# Nanobody substitutions against a Mariprofundus PH domain-containing protein

The target is a PH domain-containing protein from Mariprofundus: MPESQSTFIWYHAENLNMSEMKKWLKLVKEQTGAECRLYVRRKEGKTTFMESYADISPATTMAIEGLAAAHPLFNGISRRAESFLRIDEL

The starting binder is a nanobody, numbered sequentially: EVQLVESGGGLVQPGGSLRLSCAASDYIFSFFFMGWYRQAPGKGREFVAAIYRTGEITYADSVKGRFTISRDNSKNTVYLQMNSLRAEDTAVYYCAADASRNRRSAYWGQGTQVTVSS

Predicted complex (target, then binder):
């Protein structure tokens, strides 16, 4: 039975260049096949981004984080990943 | 169905070297990536290294400069050369790949044990 996981990766960052973010998400799709929906929250002077990946494997999550660890866009940025099993039978 | 078979694990002294292999059992050129992961006793599985579709390579910080991933496309095989091994590298090492045709699940090998002990 395939494991349908959704992975959410969030981080605080104030001055990310949106053009570089688009290049990052394109790179992720090209290298891993994973498609991201990107979310942002601005609250109490903090900016939080969240990358959302539906239906990816744990190996793919780790591969995305491997790419991110090597990517200068995220220097000094702590990424936190949380994965959830999708419930299909509701 | 694609199967991944790891080999090359064993017992080695600190400072030693091992070369792991991960052979695919079928015709694979459509994977987005192939990578190495490891799991030490009582810990979660952690990323070690990956080679991606376009040939990009990434390493976990803990292994940079000591481990080298490579691929032989003619043999559908990925290698992990592990040098300057330390006790903390002791783990079961798994090979994994994500198939472009079915991205809901990865293919995983059964794992190969690496033990670094004096």
């Amino acid at each position: 039975m395939p494991e349908s996981q959704s992975t959410f990766i969030w981080y605080h960052a104030e001055n990310l260049n949106m053009s570089e973010m688009k290049k990052w998400l394109k790179l992720v799709k090209e290298q891993t096949g994973a498609e991201c929906r990107l979310y942002v929250r601005r609250k109490e002077g903090k900016t939080t981004f969240m990358e959302s990946y539906a239906d990816i494997s744990p190996a793919t999550t780790m591969a995305i984080e491997g790419l991110a660890a090597a990517h200068p866009l995220f220097n000094g940025i702590s990424r936190r990943a949380e994965s959830f099993l999708r419930i299909d039978e509701l | 169905e694609v199967q991944l078979v790891e080999s090359g694990g064993g017992l080695v002294q600190p400072g030693g070297s091992l070369r792991l292999s991960c052979a695919a059992s079928d015709y694979i050129f459509s994977f987005f990536f192939m990578g190495w992961y490891r799991q030490a006793p009582g810990k979660g599985r952690e990323f070690v290294a990956a080679i991606y579709r376009t040939g990009e390579i990434t390493y976990a910080d803990s292994v940079k400069g000591r481990f080298t991933i490579s691929r032989d496309n003619s043999k559908n095989t990925v290698y992990l050369q592990m040098n300057s091994l330390r006790a903390e590298d002791t783990a079961v090492y798994y090979c994994a790949a994500d198939a472009s045709r079915n991205r809901r699940s990865a293919y995983w090998g059964q794992g190969t044990q690496v033990t670094v002990s004096s």

All structures and outcomes here are computed predictions, and real binding may differ.

1. What happens when the binder changes phenylalanine 33 to serine and alanine 106 to glycine? Phe33, in CDR1, rests against target Thr32, Ala59, Thr60 and Ala63, while Ala106 grazes target Ser57 and Ala59. Predicted binding is much weaker, so the starting design remains the incumbent. No reliable pose emerges, probably because serine cannot cover the helical surface under the ring.

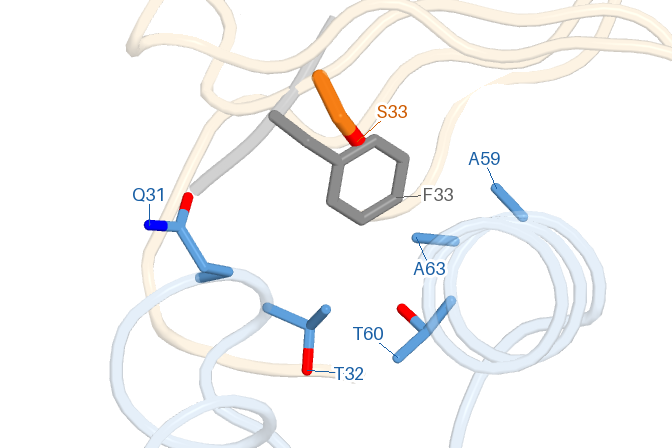
Phenylalanine 33 to serine beside target Thr32, Ala59, Thr60 and Ala63, with the old side chain gray, the new orange and the target blue. Each close-up shows one of several predicted models, with close polar atoms joined by dashes; the description keeps to bonds found in a majority of the models.

2. How does the binder fare with phenylalanine 32 to asparagine, tyrosine 52 to threonine and threonine 54 to asparagine? Phe32 lies on target residues 31–33. In CDR2, Tyr52 covers target Gln31, Thr32, Ala63 and Leu67, and Thr54 hydrogen-bonds to target Gln31. Predicted affinity decreases sharply. The model cannot place this variant, plausibly because two broad aromatic surfaces disappear together.

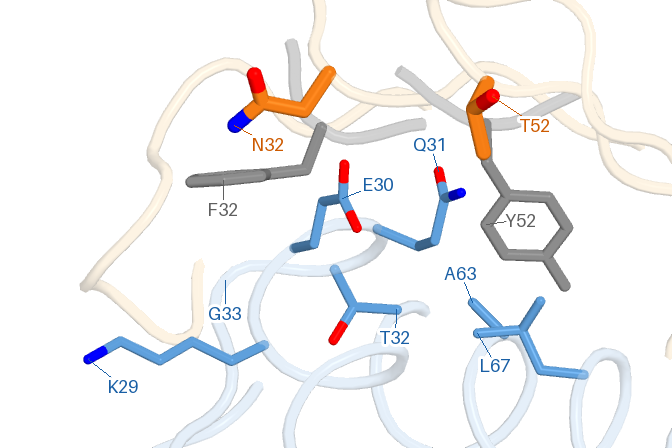
Tyrosine 52 to threonine and phenylalanine 32 to asparagine, overlaid on the incumbent's pose near target Gln31 and Leu67.

3. What about phenylalanine 32 to tyrosine with arginine 104 to glycine? Phe32 contacts target Gln31, Thr32 and Gly33, while Arg104, in CDR3, skims target Glu3, Asp55 and Ser57. The modelled interface improves, making this variant the incumbent. Tyr32 keeps the same partners, and Gly104 also brushes target Ser4 and Ile56. Glycine may let the loop settle closer, but neither substitution is tested alone.

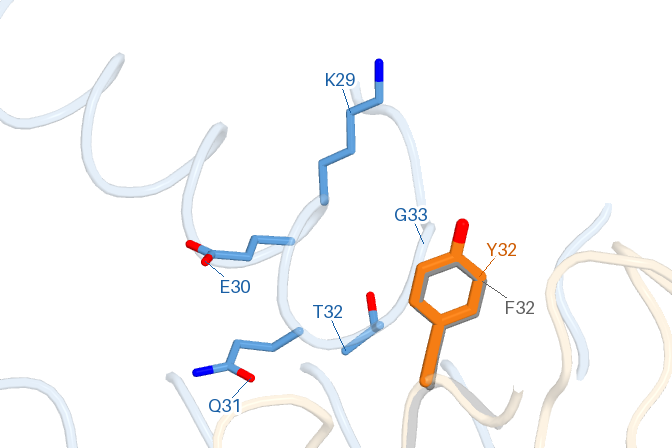
Phenylalanine 32 to tyrosine beside target Gln31, Thr32 and Gly33.

4. Does arginine 103 to serine make a difference? In the incumbent, this CDR3 arginine has no stable partner on the target. Predicted binding is stronger, and the serine is kept. It lightly touches target Asp55, and binder Arg53 now leans on target Gln31. Shedding a long, unengaged side chain may help the loop fit.

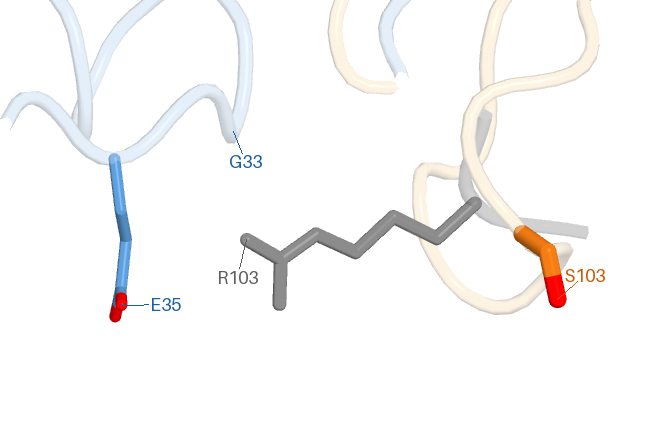
Arginine 103 to serine near target Gly33 and Glu35.

5. What follows from phenylalanine 33 to alanine, tyrosine 52 to phenylalanine and glycine 104 to arginine? The two rings share target Thr32 and Ala63, and Gly104 now has a backbone hydrogen bond with target Ser57. The modelled interface deteriorates severely, leaving no credible pose. Losing the ring at 33 again is a likely cause, although arginine could also crowd CDR3.

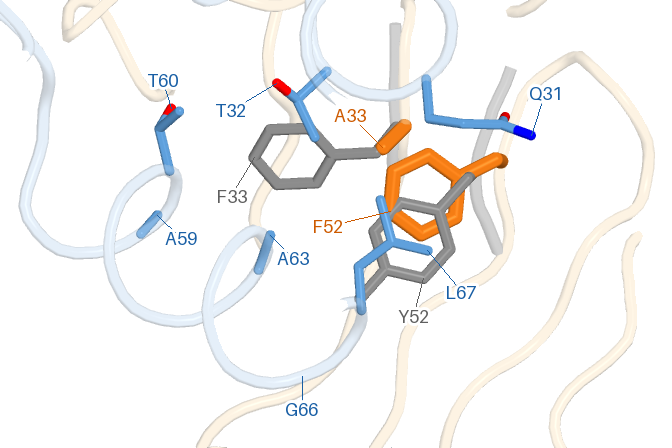
Tyrosine 52 to phenylalanine and phenylalanine 33 to alanine, overlaid on the incumbent's pose near target Thr32, Ala63 and Leu67.

6. How do tyrosine 52 to serine, aspartate 98 to asparagine and glycine 104 to serine play out? Tyr52 hydrogen-bonds to the target backbone at Ala63 and Leu67, Asp98 grazes target Thr60, and Gly104 bonds to target Ser57. Predicted affinity decreases steeply. The placement becomes uncertain, perhaps because serine is too short to bridge the two helical stretches that Tyr52 touches.

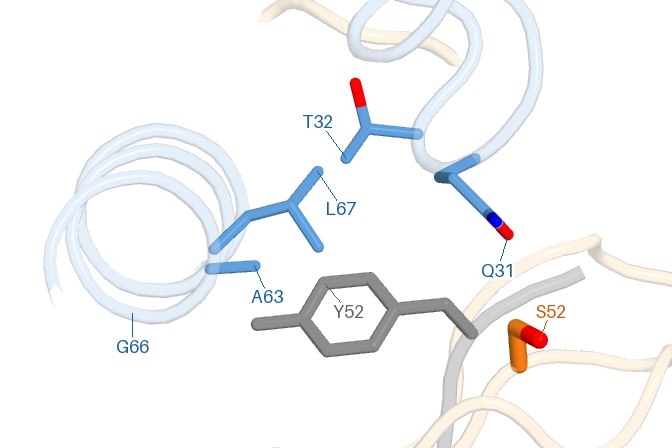
Tyrosine 52 to serine, overlaid on the incumbent's pose near target Gln31, Ala63 and Leu67.

7. What comes of tyrosine 32 to proline and tyrosine 52 to arginine? These rings both contact target Gln31 and Thr32. Predicted binding is far weaker, with no dependable pose. Proline may distort CDR1, and arginine brings a charge against the nonpolar Ala63 and Leu67 of the target.

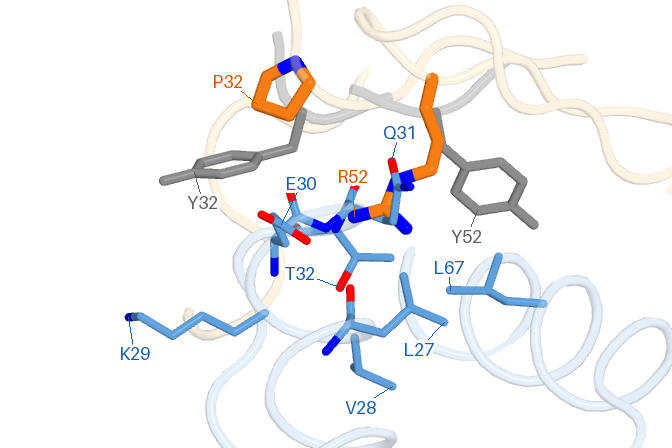
Tyrosine 52 to arginine and tyrosine 32 to proline, overlaid on the incumbent's pose near target Gln31, Thr32 and Leu67.

8. How does the binder respond to tyrosine 32 to phenylalanine, threonine 54 to alanine and serine 105 to phenylalanine? Tyr32 covers target residues 31–33, Thr54 hydrogen-bonds to target Gln31 through both backbone and side chain, and Ser105 skims target Ser57. The modelled interface deteriorates badly, and no pose is convincing. Since the starting design accommodates Phe32, the lost threonine hydroxyl or the bulk at 105 seems more suspect.

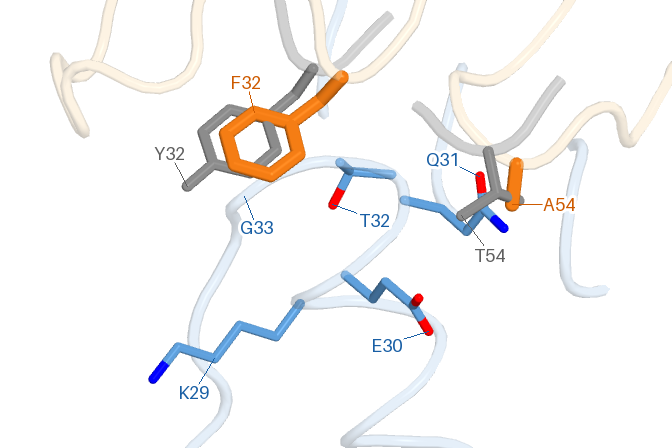
Tyrosine 32 to phenylalanine and threonine 54 to alanine beside target Glu30, Gln31 and Thr32.

9. What is the effect of tyrosine 52 to phenylalanine, glutamate 56 to leucine and threonine 58 to alanine? All three CDR2 residues reach target Leu67, Glu56 only faintly, and Thr58 also meets target Gly66. Predicted affinity increases, and all three substitutions carry forward. Phe52 sits on target Gln31, Ala63 and Leu67, Leu56 on Gln31 and Leu67, and Ala58 on Gly66. Better hydrophobic cover for target Leu67 apparently outweighs the hydrogen bonds lost from Tyr52 and the backbone of binder Arg53 and Thr54.

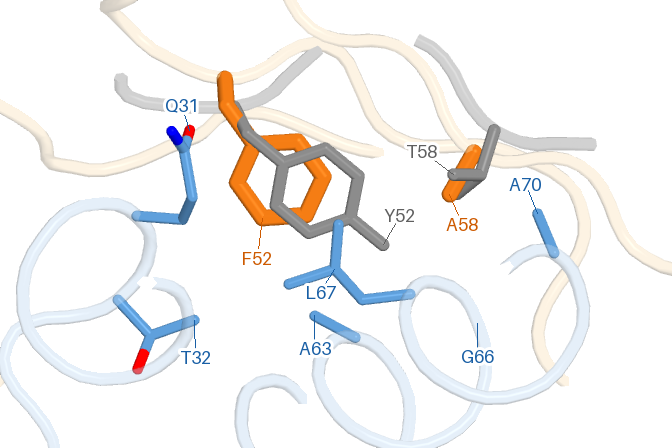
Tyrosine 52 to phenylalanine and threonine 58 to alanine beside target Ala63, Gly66 and Leu67.

10. Where do tyrosine 32 to leucine, phenylalanine 52 to lysine and threonine 54 to serine lead? All three original residues press against target Gln31. Predicted binding is much weaker, and the model finds no secure placement. Lysine probably suits the nonpolar patch under Phe52 poorly, though the other substitutions also remove packing surface.

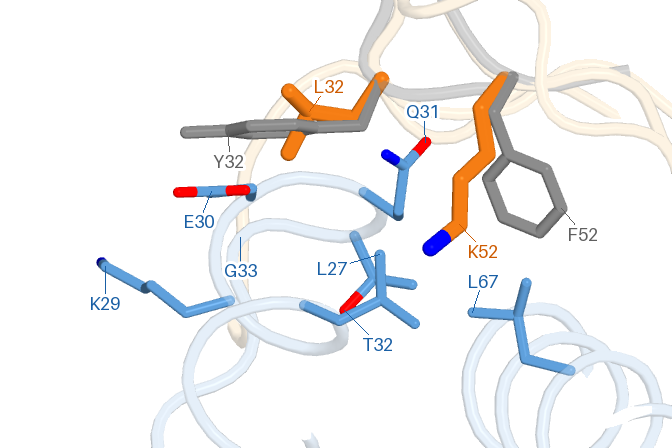
Phenylalanine 52 to lysine and tyrosine 32 to leucine, overlaid on the incumbent's pose near target Gln31 and Leu67.

11. What about phenylalanine 29 to serine, aspartate 98 to glutamine and serine 105 to threonine? Phe29 has no lasting target contact, Asp98 brushes target Thr32 and Thr60, and Ser105 brushes target Ser57. The modelled interface improves, and this variant becomes the incumbent. Gln98 hydrogen-bonds to target Ser57 and Thr60, and binder Ser103 gains a backbone bond with Ser57, while Ala58 leaves target Gly66. Ser29 and Thr105 add no contacts, so glutamine's longer reach is a plausible, though unisolated, cause.

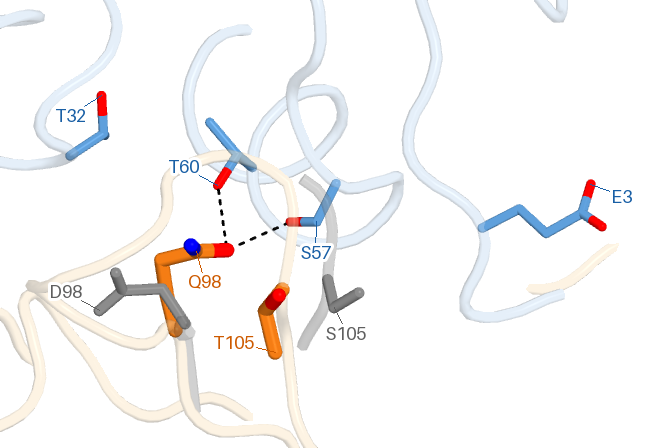
Aspartate 98 to glutamine and serine 105 to threonine beside target Ser57 and Thr60.

12. Does glycine 104 to glutamine matter? Gly104 now makes its backbone hydrogen bond with target Asp55. Predicted affinity is essentially unchanged, so glycine stays. Gln104 lies against target Ser4 and Asp55, and this packing may simply offset the lost bond.

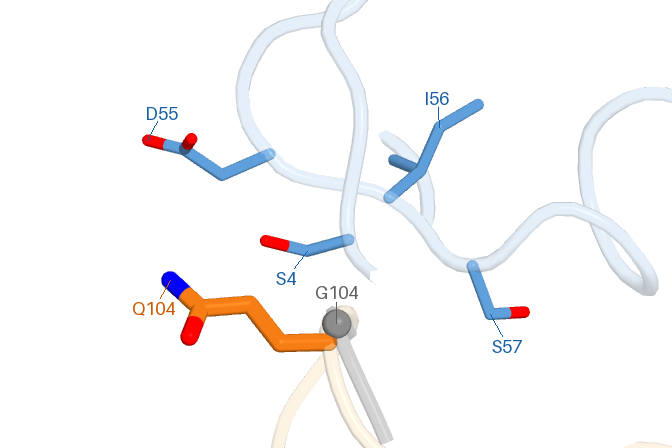
Glycine 104 to glutamine beside target Ser4, Asp55 and Ser57.

13. What results from phenylalanine 33 to tryptophan, phenylalanine 52 to threonine and serine 103 to glutamate? Both rings touch target Ala63, while Ser103 hydrogen-bonds to the target backbone at Asp55 and Ser57. Predicted affinity decreases greatly, with no trustworthy pose. Tryptophan may be too large, threonine too small, and glutamate repelled by target Asp55.

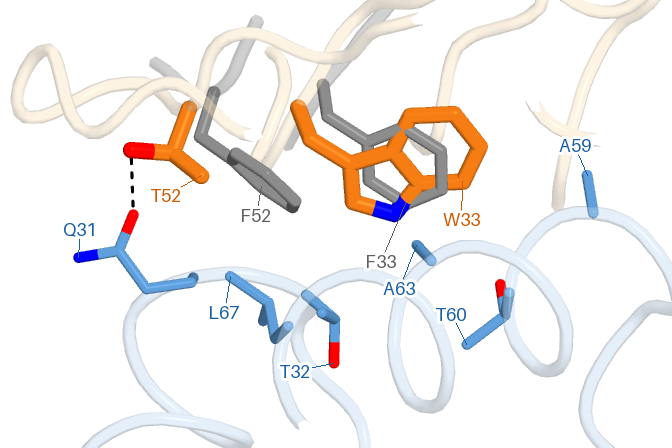
Phenylalanine 33 to tryptophan and phenylalanine 52 to threonine beside target Thr32, Ala63 and Leu67.

14. How do tyrosine 32 to proline, phenylalanine 52 to tryptophan and threonine 54 to serine fare? The original residues cluster around target Gln31, with Thr54 also touching target Glu30. The modelled interface deteriorates drastically, and the pose is unresolved. Proline could disrupt CDR1 or tryptophan overfill its site, but the contacts cannot distinguish these possibilities.

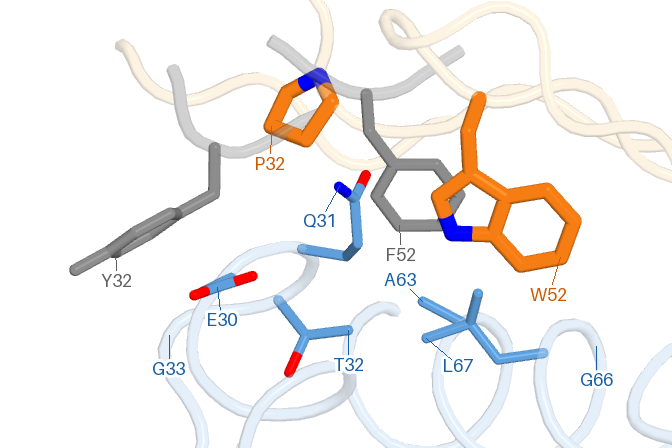
Phenylalanine 52 to tryptophan and tyrosine 32 to proline beside target Gln31, Thr32 and Leu67.

15. What does phenylalanine 52 to tyrosine do alone? Phe52 rests on target Gln31, Ala63 and Leu67. Predicted binding is weaker, and phenylalanine stays. Tyr52 adds packing on target Thr32 and a hydrogen bond to the Ala63 backbone, and binder Thr54 regains its backbone bond to target Gln31. However, binder Phe47 loses target Ala63, and binder Leu56 and Ala58 lose target Leu67, with Ala58 shifting to Gly66. The hydroxyl seems to cost more in neighboring packing than it earns.

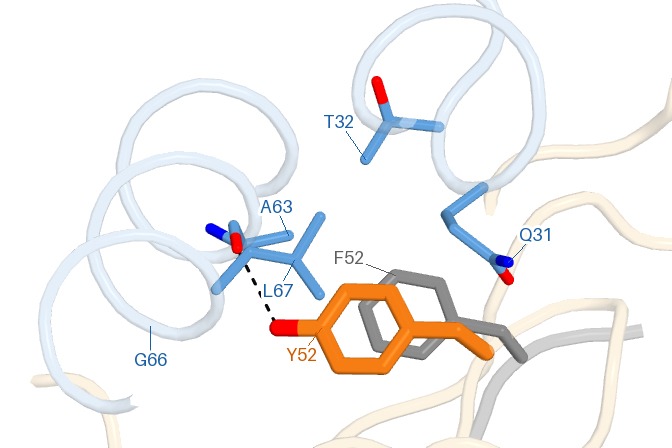
Phenylalanine 52 to tyrosine beside target Thr32, Ala63 and Leu67.

16. What happens with phenylalanine 52 to leucine, threonine 54 to glutamate and serine 103 to aspartate? Phe52 reaches from target Gln31 to Leu67, Thr54 touches target Glu30 and Gln31, and Ser103 bonds to target Asp55 and Ser57. Predicted affinity decreases heavily, and no firm pose appears. Both new acids would sit near target acids, suggesting repulsion, and leucine covers less than a ring.

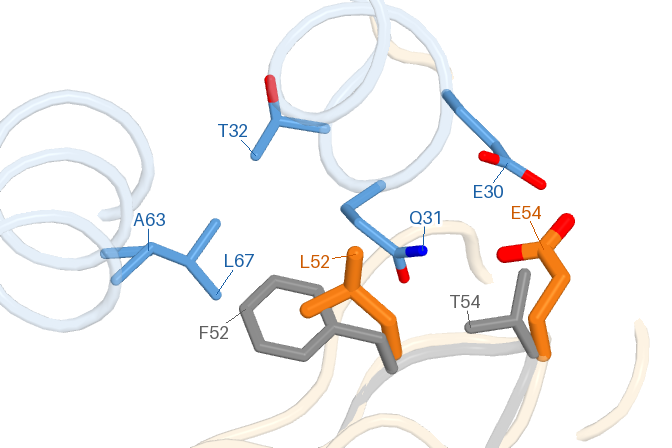
Phenylalanine 52 to leucine and threonine 54 to glutamate, overlaid on the incumbent's pose near target Glu30, Gln31 and Leu67.

17. And phenylalanine 52 to threonine by itself? The ring contacts target Gln31, Ala63 and Leu67. Predicted binding is far weaker. Thr52 touches and hydrogen-bonds to target Gln31 but reaches neither of the others. Binder Phe47, Thr54 and Ser103 also lose contacts, while Ala58 picks up target Gly66. The ring's nonpolar span appears more valuable than an extra hydrogen bond.

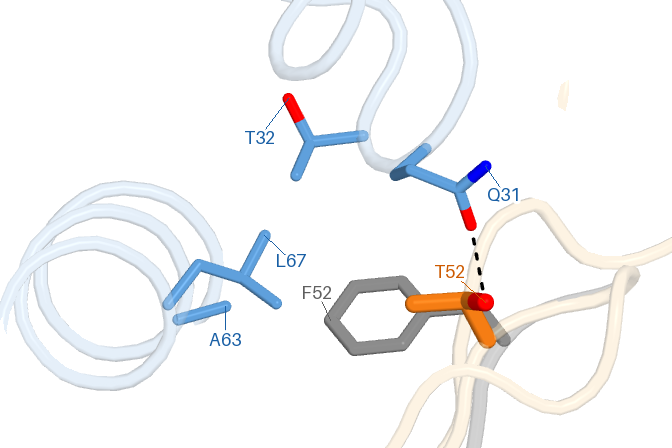
Phenylalanine 52 to threonine beside target Gln31, Ala63 and Leu67.

The best design is variant 11, which includes the substitutions from variants 3, 4 and 9. Its modelled interface is confident, and its predicted binding is much stronger than the starting design's: EVQLVESGGGLVQPGGSLRLSCAASDYISSFYFMGWYRQAPGKGREFVAAIFRTGLIAYADSVKGRFTISRDNSKNTVYLQMNSLRAEDTAVYYCAAQASRNSGTAYWGQGTQVTVSS

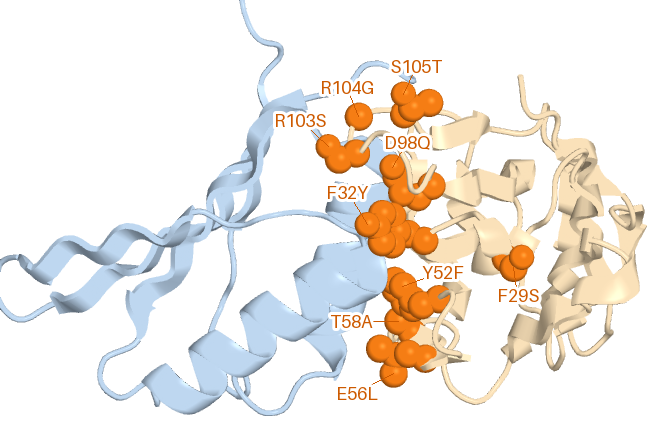
The whole final complex, with the target pale blue, the binder pale orange and side chains that differ from the start as orange spheres.

The predictions favor a binder with an aromatic core covering the target's helices: Tyr32 on target residues 31–33, Phe33 on target Thr32, Ala59, Thr60 and Ala63, and Phe52 bridging target Gln31, Ala63 and Leu67. Single substitutions support Phe52 directly, whereas the case for the other rings rests on combined changes. Nonpolar binder Leu56 and Ala58 help cover target Leu67, and framework Tyr37, Phe47 and Trp108 contact the helix running from target Ala59 to Gly66.

Around this core, the model favors neutral hydrogen-bonding residues: binder Thr54 for target Gln31, Gln98 for target Ser57 and Thr60, and Ser103 for the target backbone at Asp55 and Ser57. Binder position 104 accepts glycine or glutamine. The predictions argue against small or charged replacements for the rings, proline at binder position 32, acids facing target Glu30 or Asp55, and hydrogen bonds gained at the expense of hydrophobic packing.